Researcher: The target is a DUF1579 domain-containing protein from Bacteroidota.

Target sequence: MSINTKADNTLIKIQNFDFLIGKWNVLNKKLKERLKDCNEWIEFPAKMETKPFLNGLGLMDEMKSSHYGDNFIGFSIRMVNPKTNIWTIYWADTSSPENYLKEQVTGEFKNGIGEFYGKELYLGKEYKLRFTWKKQSENTALWEQAYFDEKAKEWETNWTMEFTRKN

Starting minibinder: MPTLEELMDRAKATPGERQAVRAIVARMESTDFPAEAKALLEELAAASDALAEAEGNDPDLKEEFRSVLQRLYNFGFLR

Predicted structure:
Amino acid sequence: MSINTKADNTLIKIQNFDFLIGKWNVLNKKLKERLKDCNEWIEFPAKMETKPFLNGLGLMDEMKSSHYGDNFIGFSIRMVNPKTNIWTIYWADTSSPENYLKEQVTGEFKNGIGEFYGKELYLGKEYKLRFTWKKQSENTALWEQAYFDEKAKEWETNWTMEFTRKN
Amino acid sequence: MPTLEELMDRAKATPGERQAVRAIVARMESTDFPAEAKALLEELAAASDALAEAEGNDPDLKEEFRSVLQRLYNFGFLR
Repeated sequence: MSINTKADNTLIKIQNFDFLIGKWNVLNKKLKERLKDCNEWIEFPAKMETKPFLNGLGLMDEMKSSHYGDNFIGFSIRMVNPKTNIWTIYWADTSSPENYLKEQVTGEFKNGIGEFYGKELYLGKEYKLRFTWKKQSENTALWEQAYFDEKAKEWETNWTMEFTRKN
Repeated sequence: MPTLEELMDRAKATPGERQAVRAIVARMESTDFPAEAKALLEELAAASDALAEAEGNDPDLKEEFRSVLQRLYNFGFLR
């Protein structure tokens, strides 16, 4: 009986988010009012670049938009525990320096779809938060953010990002 | 003319609502706000004035104030 002494699980687990490596055009869509049965959205473009770090156990990205007449920069890191296959995602942005990397979501990919859960404050109230990530093709991907609506007992998507690879 | 803090006091805005207004104002001071967002800021001021005249007690005016506040807050990357 031969023992398999090589563990390549790190490479396999990194493949969950490895599709994000590279440069992207991003179409942002945000719901105008959350948890109000609103069907009105705003749209604005952004650009994102994602790079690996931590020898492939993590990815970092920056998102930039000047749609509103400034140079907003958003930053995320996403890191996997290779023993559990659980990812943790943190974020920061140039408009909220007091909140750098304070909030997080955790989760995993199942059947090619990533679901990640946490909490955030919105207008002074805490909400259950879900991110959903999906690779759609080699050149397209989708991210969604949702809050849990306690009255309706369902998730309301309030922000989407449609990724199209540049280059 | 009342300051924005005086309007929030008269409207009996919650701490979370005041924090959201401060975040909006800070962003306006650092960026060139689009015309649609400037119009929403004018609507927010009008909704604040109406709520202040009702001493913060009219539930329909409170709902209108929060609706306008959300629409303004959700511009861009504010979470």

Modeller: All the structures here are computer models, and the effects on binding are predicted from them, not measured.

Researcher: What does Asn74Ile, in the binder's fourth helix, do?

Modeller: Predicted binding is much weaker. Asn74 hydrogen-bonds to target Tyr122 and the backbone of target Lys32, while its own backbone bonds to target Lys30. With isoleucine, the binder cannot be placed reliably. A branched hydrocarbon side chain offers no hydrogen bonds, which probably makes it a poor match for these polar partners.

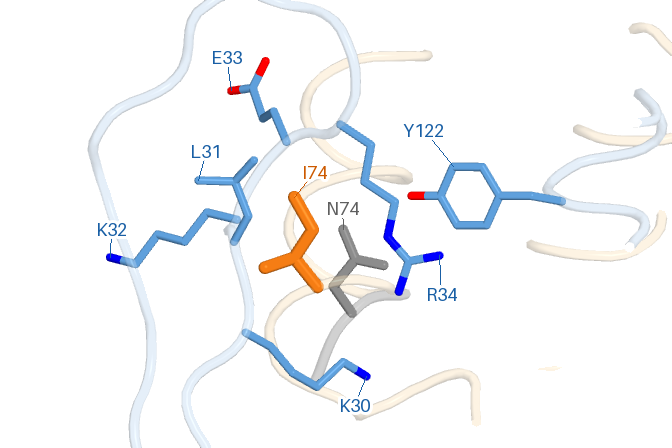
Asn74Ile overlaid on the earlier pose near target Lys30, Lys32 and Tyr122, with the old side chain gray, the new one orange and target residues blue. These views use one predicted model apiece and draw its polar contacts as dashes; the discussion ignores those that don't recur across predictions.

Researcher: And Gln70Met, a turn earlier on that helix?

Modeller: It ranks far lower than the starting design. Gln70 lies against target Glu33, Tyr122 and Leu123, hydrogen-bonding to Tyr122 and the backbone of target Arg34. Methionine has similar reach but no amide, and its binding arrangement is uncertain. Filling the space is apparently not enough.

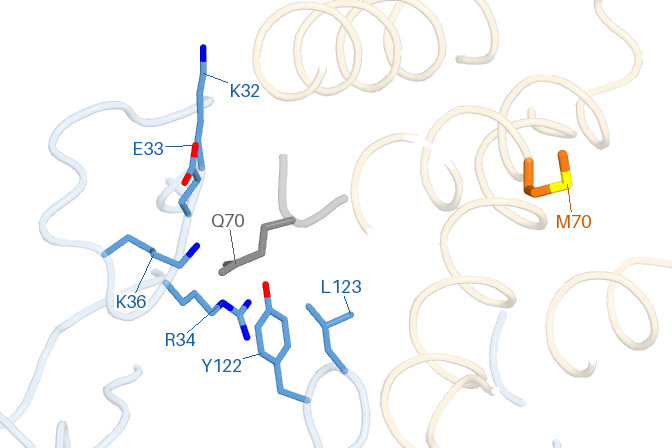
Gln70Met overlaid on the earlier pose, with target Glu33, Arg34, Tyr122 and Leu123.

Researcher: How does Glu63Tyr, further back along the helix, fare?

Modeller: It comes out far behind in the prediction. Glu63 forms a salt bridge with target Lys36, which neutral tyrosine cannot reproduce. Losing that charge pair may be the cause, though there is no dependable model of the new complex to inspect.

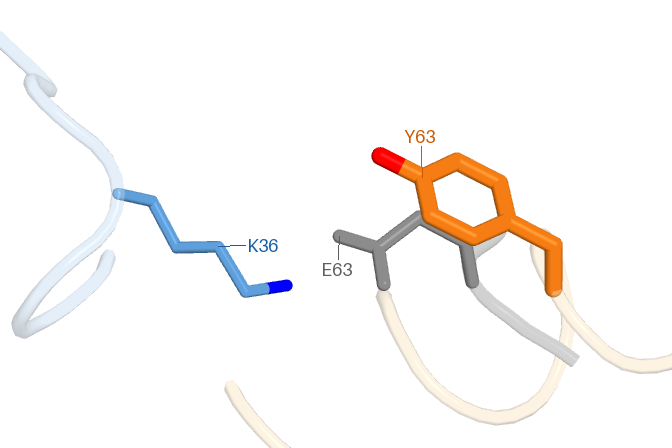
Glu63Tyr superimposed on the earlier pose beside target Lys36.

Researcher: What about Phe75Tyr, near the end of the same helix?

Modeller: This replacement is predicted to boost binding, and the design becomes the incumbent, the one later replacements build on. Both rings rest against target Ile42 and Tyr68. Tyrosine keeps the aromatic packing and adds a hydroxyl, but no new hydrogen bond appears, so the contacts leave the gain unexplained.

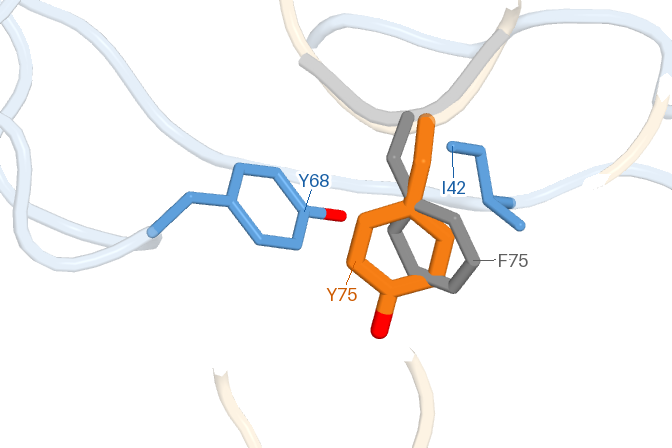
Phe75Tyr with target Ile42 and Tyr68.

Researcher: With Tyr75 in place, what happens with Arg27Pro in the second helix?

Modeller: The design is predicted to bind more weakly. Arg27 makes a salt bridge with target Asp70, whereas proline touches target Tyr68. Binder Tyr75 gains contact with target His67, and binder Pro34 loses contact with Tyr68. The lost charge pair and proline's tendency to disrupt helices could both contribute.

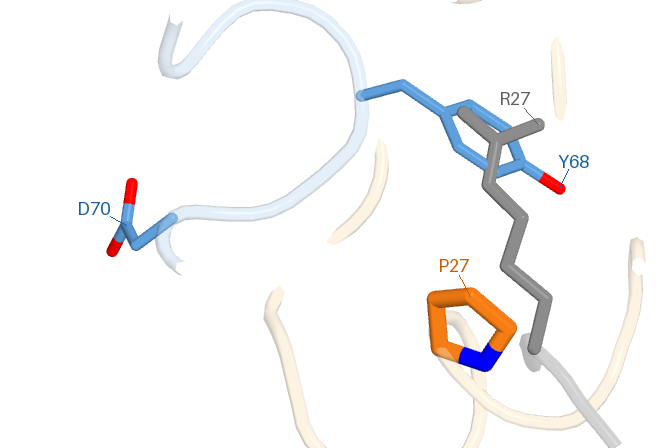
Arg27Pro with target Tyr68 and Asp70.

Researcher: What does Gly76Val do at the end of the fourth helix?

Modeller: It ranks far lower than the incumbent. The backbone of Gly76 hydrogen-bonds to target Lys30, and the valine design has no trustworthy placement. In this particular setting, a branched side chain may crowd the helix end or disturb its backbone geometry.

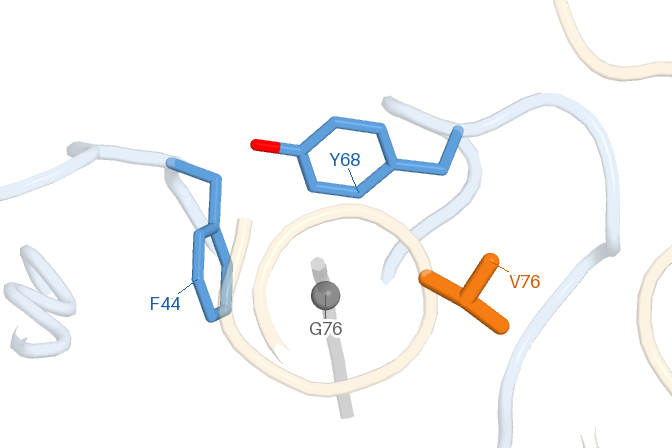
Gly76Val overlaid on the earlier pose near target Phe44 and Tyr68.

Researcher: How does Gln70Met fare now that the binder carries Tyr75?

Modeller: Predicted binding is again much weaker. In the incumbent, Gln70 still hydrogen-bonds to target Tyr122 and the Arg34 backbone, and methionine again leaves the complex uncertain. The same result in both backgrounds supports the inference that the amide matters.

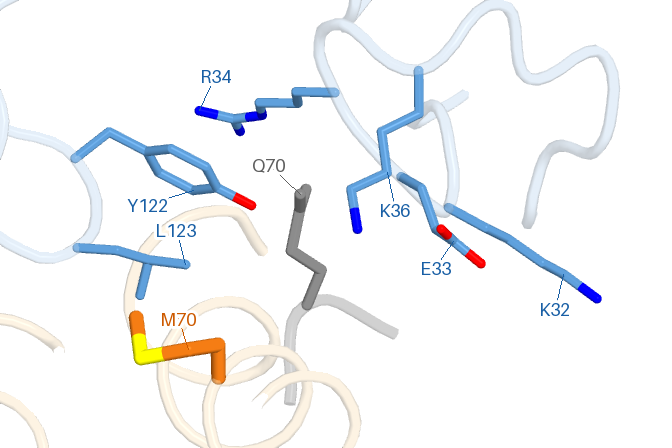
Gln70Met superimposed on the earlier pose among target Glu33, Arg34 and Tyr122.

Researcher: And Ala20Leu, in the second helix?

Modeller: It comes out behind in the prediction. Alanine only grazes target Leu123, while leucine settles against it, and binder Arg27 and Asn74 pick up contacts too. However, binder Gln70 and Asn74 both lose their hydrogen bonds to target Tyr122. The added bulk may buy local packing at the expense of polar bonds elsewhere.

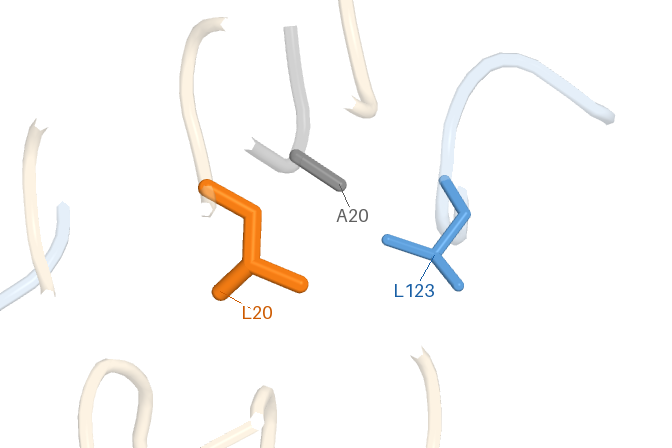
Ala20Leu beside target Leu123.

Researcher: What comes of Arg66Tyr, in the fourth helix?

Modeller: The design is predicted to bind more tightly and becomes the incumbent, carrying Tyr66 and Tyr75. Arg66 has no consistent partner on the target, but tyrosine lies against target Leu123. Covering that hydrophobic side chain with a ring plausibly supplies the gain, even though binder Pro34 loses contact with target Tyr68.

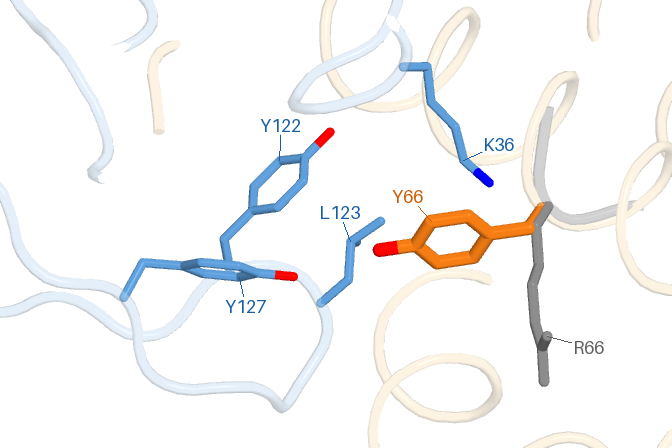
Arg66Tyr with target Lys36, Tyr122, Leu123 and Tyr127.

Researcher: What does Gln70Val do in that design?

Modeller: It is predicted to diminish binding sharply. Glutamine's contacts with target Glu33, Arg34 and Tyr122 give way to an uncertain arrangement. Valine is shorter and less suited to a helix, but since methionine also fares badly, the missing hydrogen bonds are the simplest shared explanation.

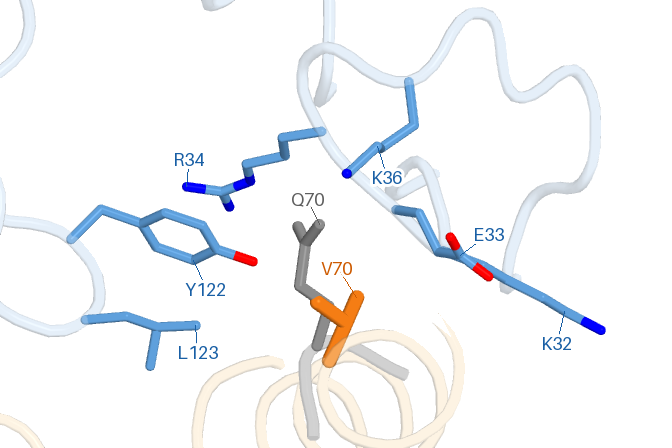
Gln70Val overlaid on the earlier pose near target Glu33, Arg34 and Tyr122.

Researcher: How about Asn74Asp, which keeps the shape and adds a charge?

Modeller: It ranks lower. Aspartate stays bonded to target Tyr122 and gains a salt bridge with target Arg34, but the hydrogen bonds to target Lys30 and the Lys32 backbone disappear. Binder Gln70 also loses its bond to Tyr122. Unlike asparagine, aspartate has no side-chain donor for a backbone carbonyl, and the new charge pair seems not to compensate.

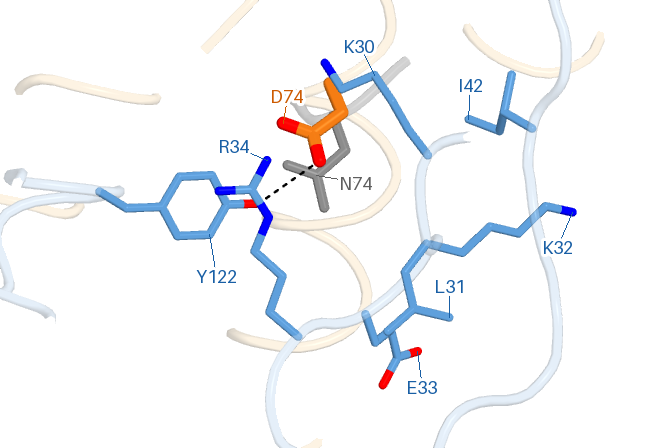
Asn74Asp with target Lys30, Lys32, Arg34 and Tyr122.

Researcher: And Tyr75Ile, next door?

Modeller: That design comes out far behind in the prediction. Tyr75 contacts target Ile42 and His67, with a hydrogen bond from its backbone to His67, whereas isoleucine merely brushes that histidine. The binder shifts, finding contacts with target Ser95, Leu121 and Lys125, while its Ser67 and Gln70 lose their hydrogen bonds to target Glu33 and Arg34. A broad aromatic ring may help hold the whole helix in position.

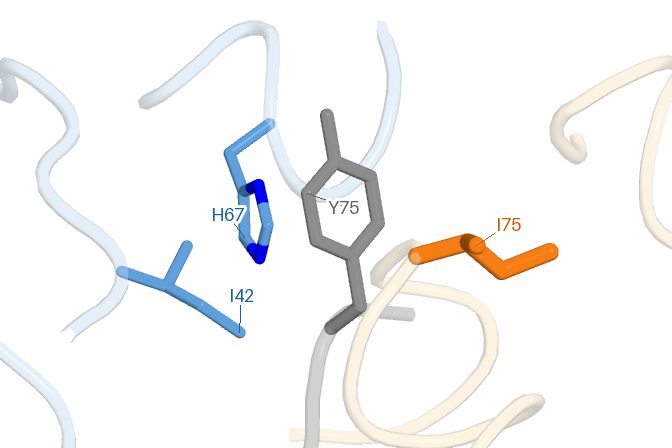
Tyr75Ile beside target Ile42 and His67.

Researcher: What happens with the longer acid, Asn74Glu?

Modeller: Predicted binding is weaker than the incumbent's. Glutamate retains the hydrogen bonds to target Lys30 and Tyr122 and forms salt bridges with target Lys30 and Arg34. Binder Leu78 also reaches target Met63. Yet the bond to the target's Lys32 backbone is gone. Isoleucine, aspartate and glutamate all lack asparagine's side-chain donor, which suggests that this bond is worth more here than added charge.

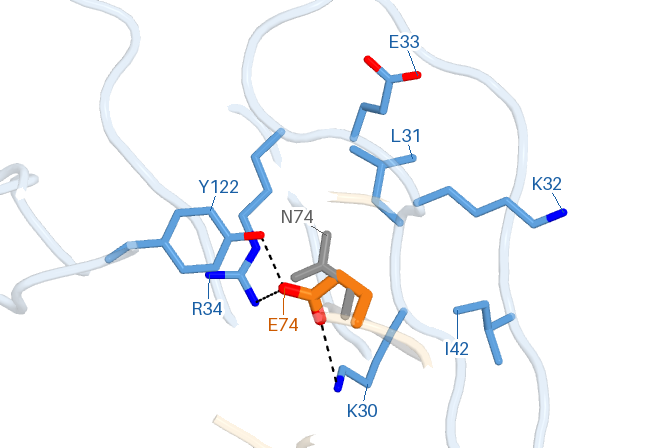
Asn74Glu among target Lys30, Lys32, Arg34 and Tyr122.

Researcher: How does Gly16Phe, in the second helix, compare?

Modeller: It ranks lower. Glycine sits at the fringe of target Leu123 and Gly124, and phenylalanine leans on Gly124 with no other change in contacts. That does not explain the loss, although a target glycine offers little hydrophobic surface for burying so large a ring.

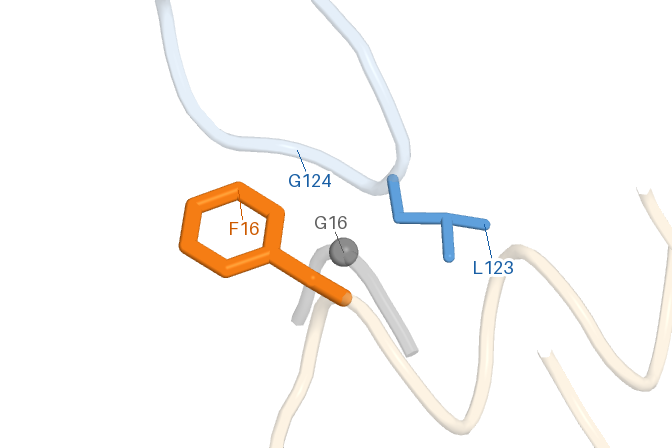
Gly16Phe near target Leu123 and Gly124.

Researcher: What about Leu78Pro, in the binder's tail?

Modeller: It is predicted to diminish binding. Leu78 nestles among target Tyr68, Phe72, Asp93 and Trp159, and its backbone hydrogen-bonds to target Lys30. Proline loses that bond and the Trp159 contact, probably because it is shorter and constrains the backbone. New contacts from binder Leu69 and Asn74 apparently fall short of making up the difference.

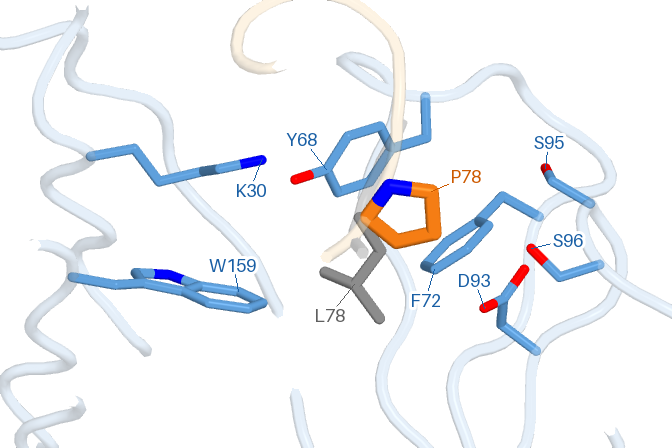
Leu78Pro with target Lys30, Tyr68, Phe72, Asp93 and Trp159.

Researcher: What does Gly76Val do with both Tyr66 and Tyr75 present?

Modeller: Here predicted binding is stronger, and Val76 joins them in the incumbent. Like the glycine it replaces, valine only skims target Tyr68. The gains lie elsewhere: binder Arg27 and Phe77 meet target Ser95, and the Phe77 backbone hydrogen-bonds to Tyr68.

This replacement ranks far lower without Tyr66, where Gly76 has a backbone bond to target Lys30. With Tyr66 present, the glycine no longer makes that bond, so the helix end may sit differently and have room for valine. How Tyr66 would cause that is unclear.

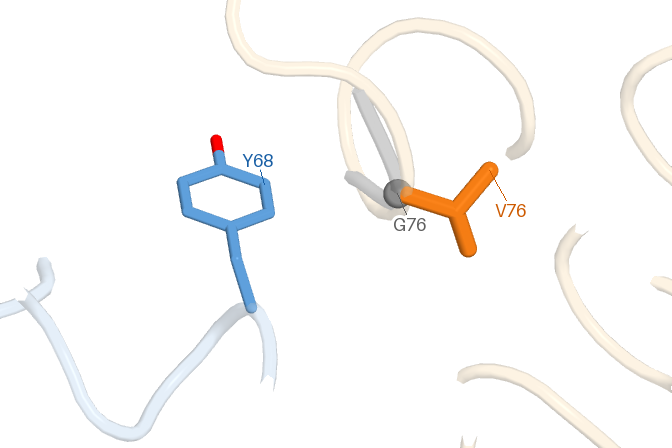
Gly76Val beside target Tyr68.

Researcher: And Ser67Tyr, in the fourth helix?

Modeller: The design is predicted to bind much more weakly. Serine's hydrogen bond to target Glu33 is exchanged for ring packing against target Glu33 and Lys36. Binder Tyr66 gains contacts, but at target Tyr122, binder Gln70 loses its hydrogen bond and Asn74 its packing. The large ring seems to disturb a polar network that small serine fits into.

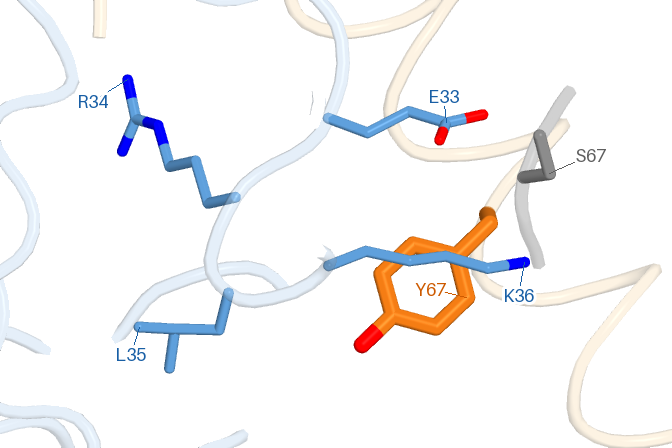
Ser67Tyr with target Glu33, Arg34, Leu35 and Lys36.

Researcher: What is the effect of Arg79Ser, at the binder's C-terminus?

Modeller: It comes out far behind in the prediction. Arg79 stretches along target Trp91 and Trp159, forms a salt bridge with target Glu120 and hydrogen-bonds to target Gln145, while its backbone bonds to target Arg34. The serine design cannot be positioned with confidence. A short, neutral side chain presumably supplies neither the reach nor the charge for this aromatic and acidic site.

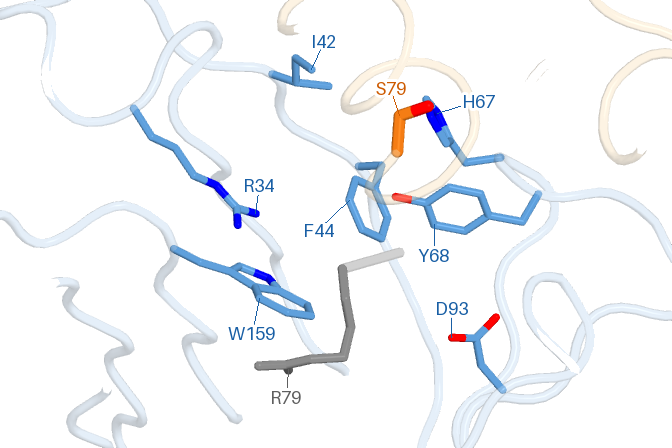
Arg79Ser overlaid on the earlier pose, with target Arg34, Tyr68, Asp93 and Trp159.

Researcher: Which design is best overall?

Modeller: The one carrying Arg66Tyr, Phe75Tyr and Gly76Val. Its predicted binding is far stronger than the starting design's, and its interface is modelled with confidence.

Final sequence: MPTLEELMDRAKATPGERQAVRAIVARMESTDFPAEAKALLEELAAASDALAEAEGNDPDLKEEFYSVLQRLYNYVFLR

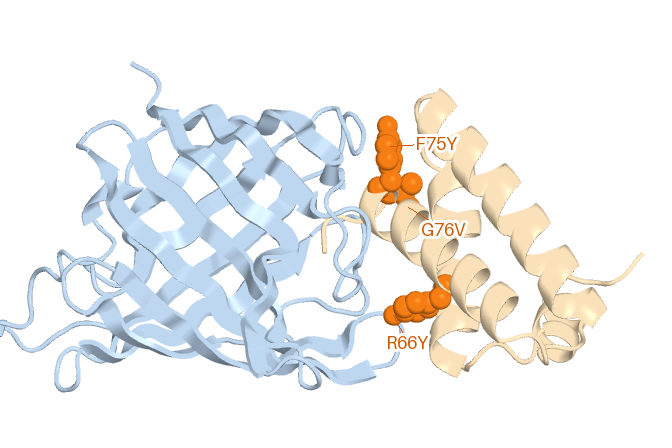
The whole final complex, with the target pale blue, the binder pale orange and the side chains that differ from the start as orange spheres.

Researcher: So what does this target want from a binder?

Modeller: The predictions favor an interface carried by the binder's fourth helix and tail. Along the helix, they favor an acid at 63 for target Lys36, a small hydroxyl at 67 for target Glu33, and amides at 70 and 74 for target Tyr122 and the backbone of Arg34 and Lys32. Binder Arg71 pairs with target Glu33 and Glu40, and binder Tyr73 covers target Tyr122 and Leu123, though neither position is varied.

Around that polar core, they favor tyrosine at 66 against target Leu123 and tyrosine at 75 against target Ile42 and His67. Valine at 76 helps only in the design that already has Tyr66. In the tail, they prefer leucine at 78 among the target's aromatic rings, and arginine at 79 to reach its tryptophans and Glu120.

They disfavor trading the core amides for hydrophobic or acidic side chains, removing the charge at 63 or the ring at 75, shortening 79, placing proline at 27 or 78, and adding bulk at 16, 20 or 67. Extra packing or a new salt bridge tends not to improve predicted binding when it costs the hydrogen bonds at the center of this interface.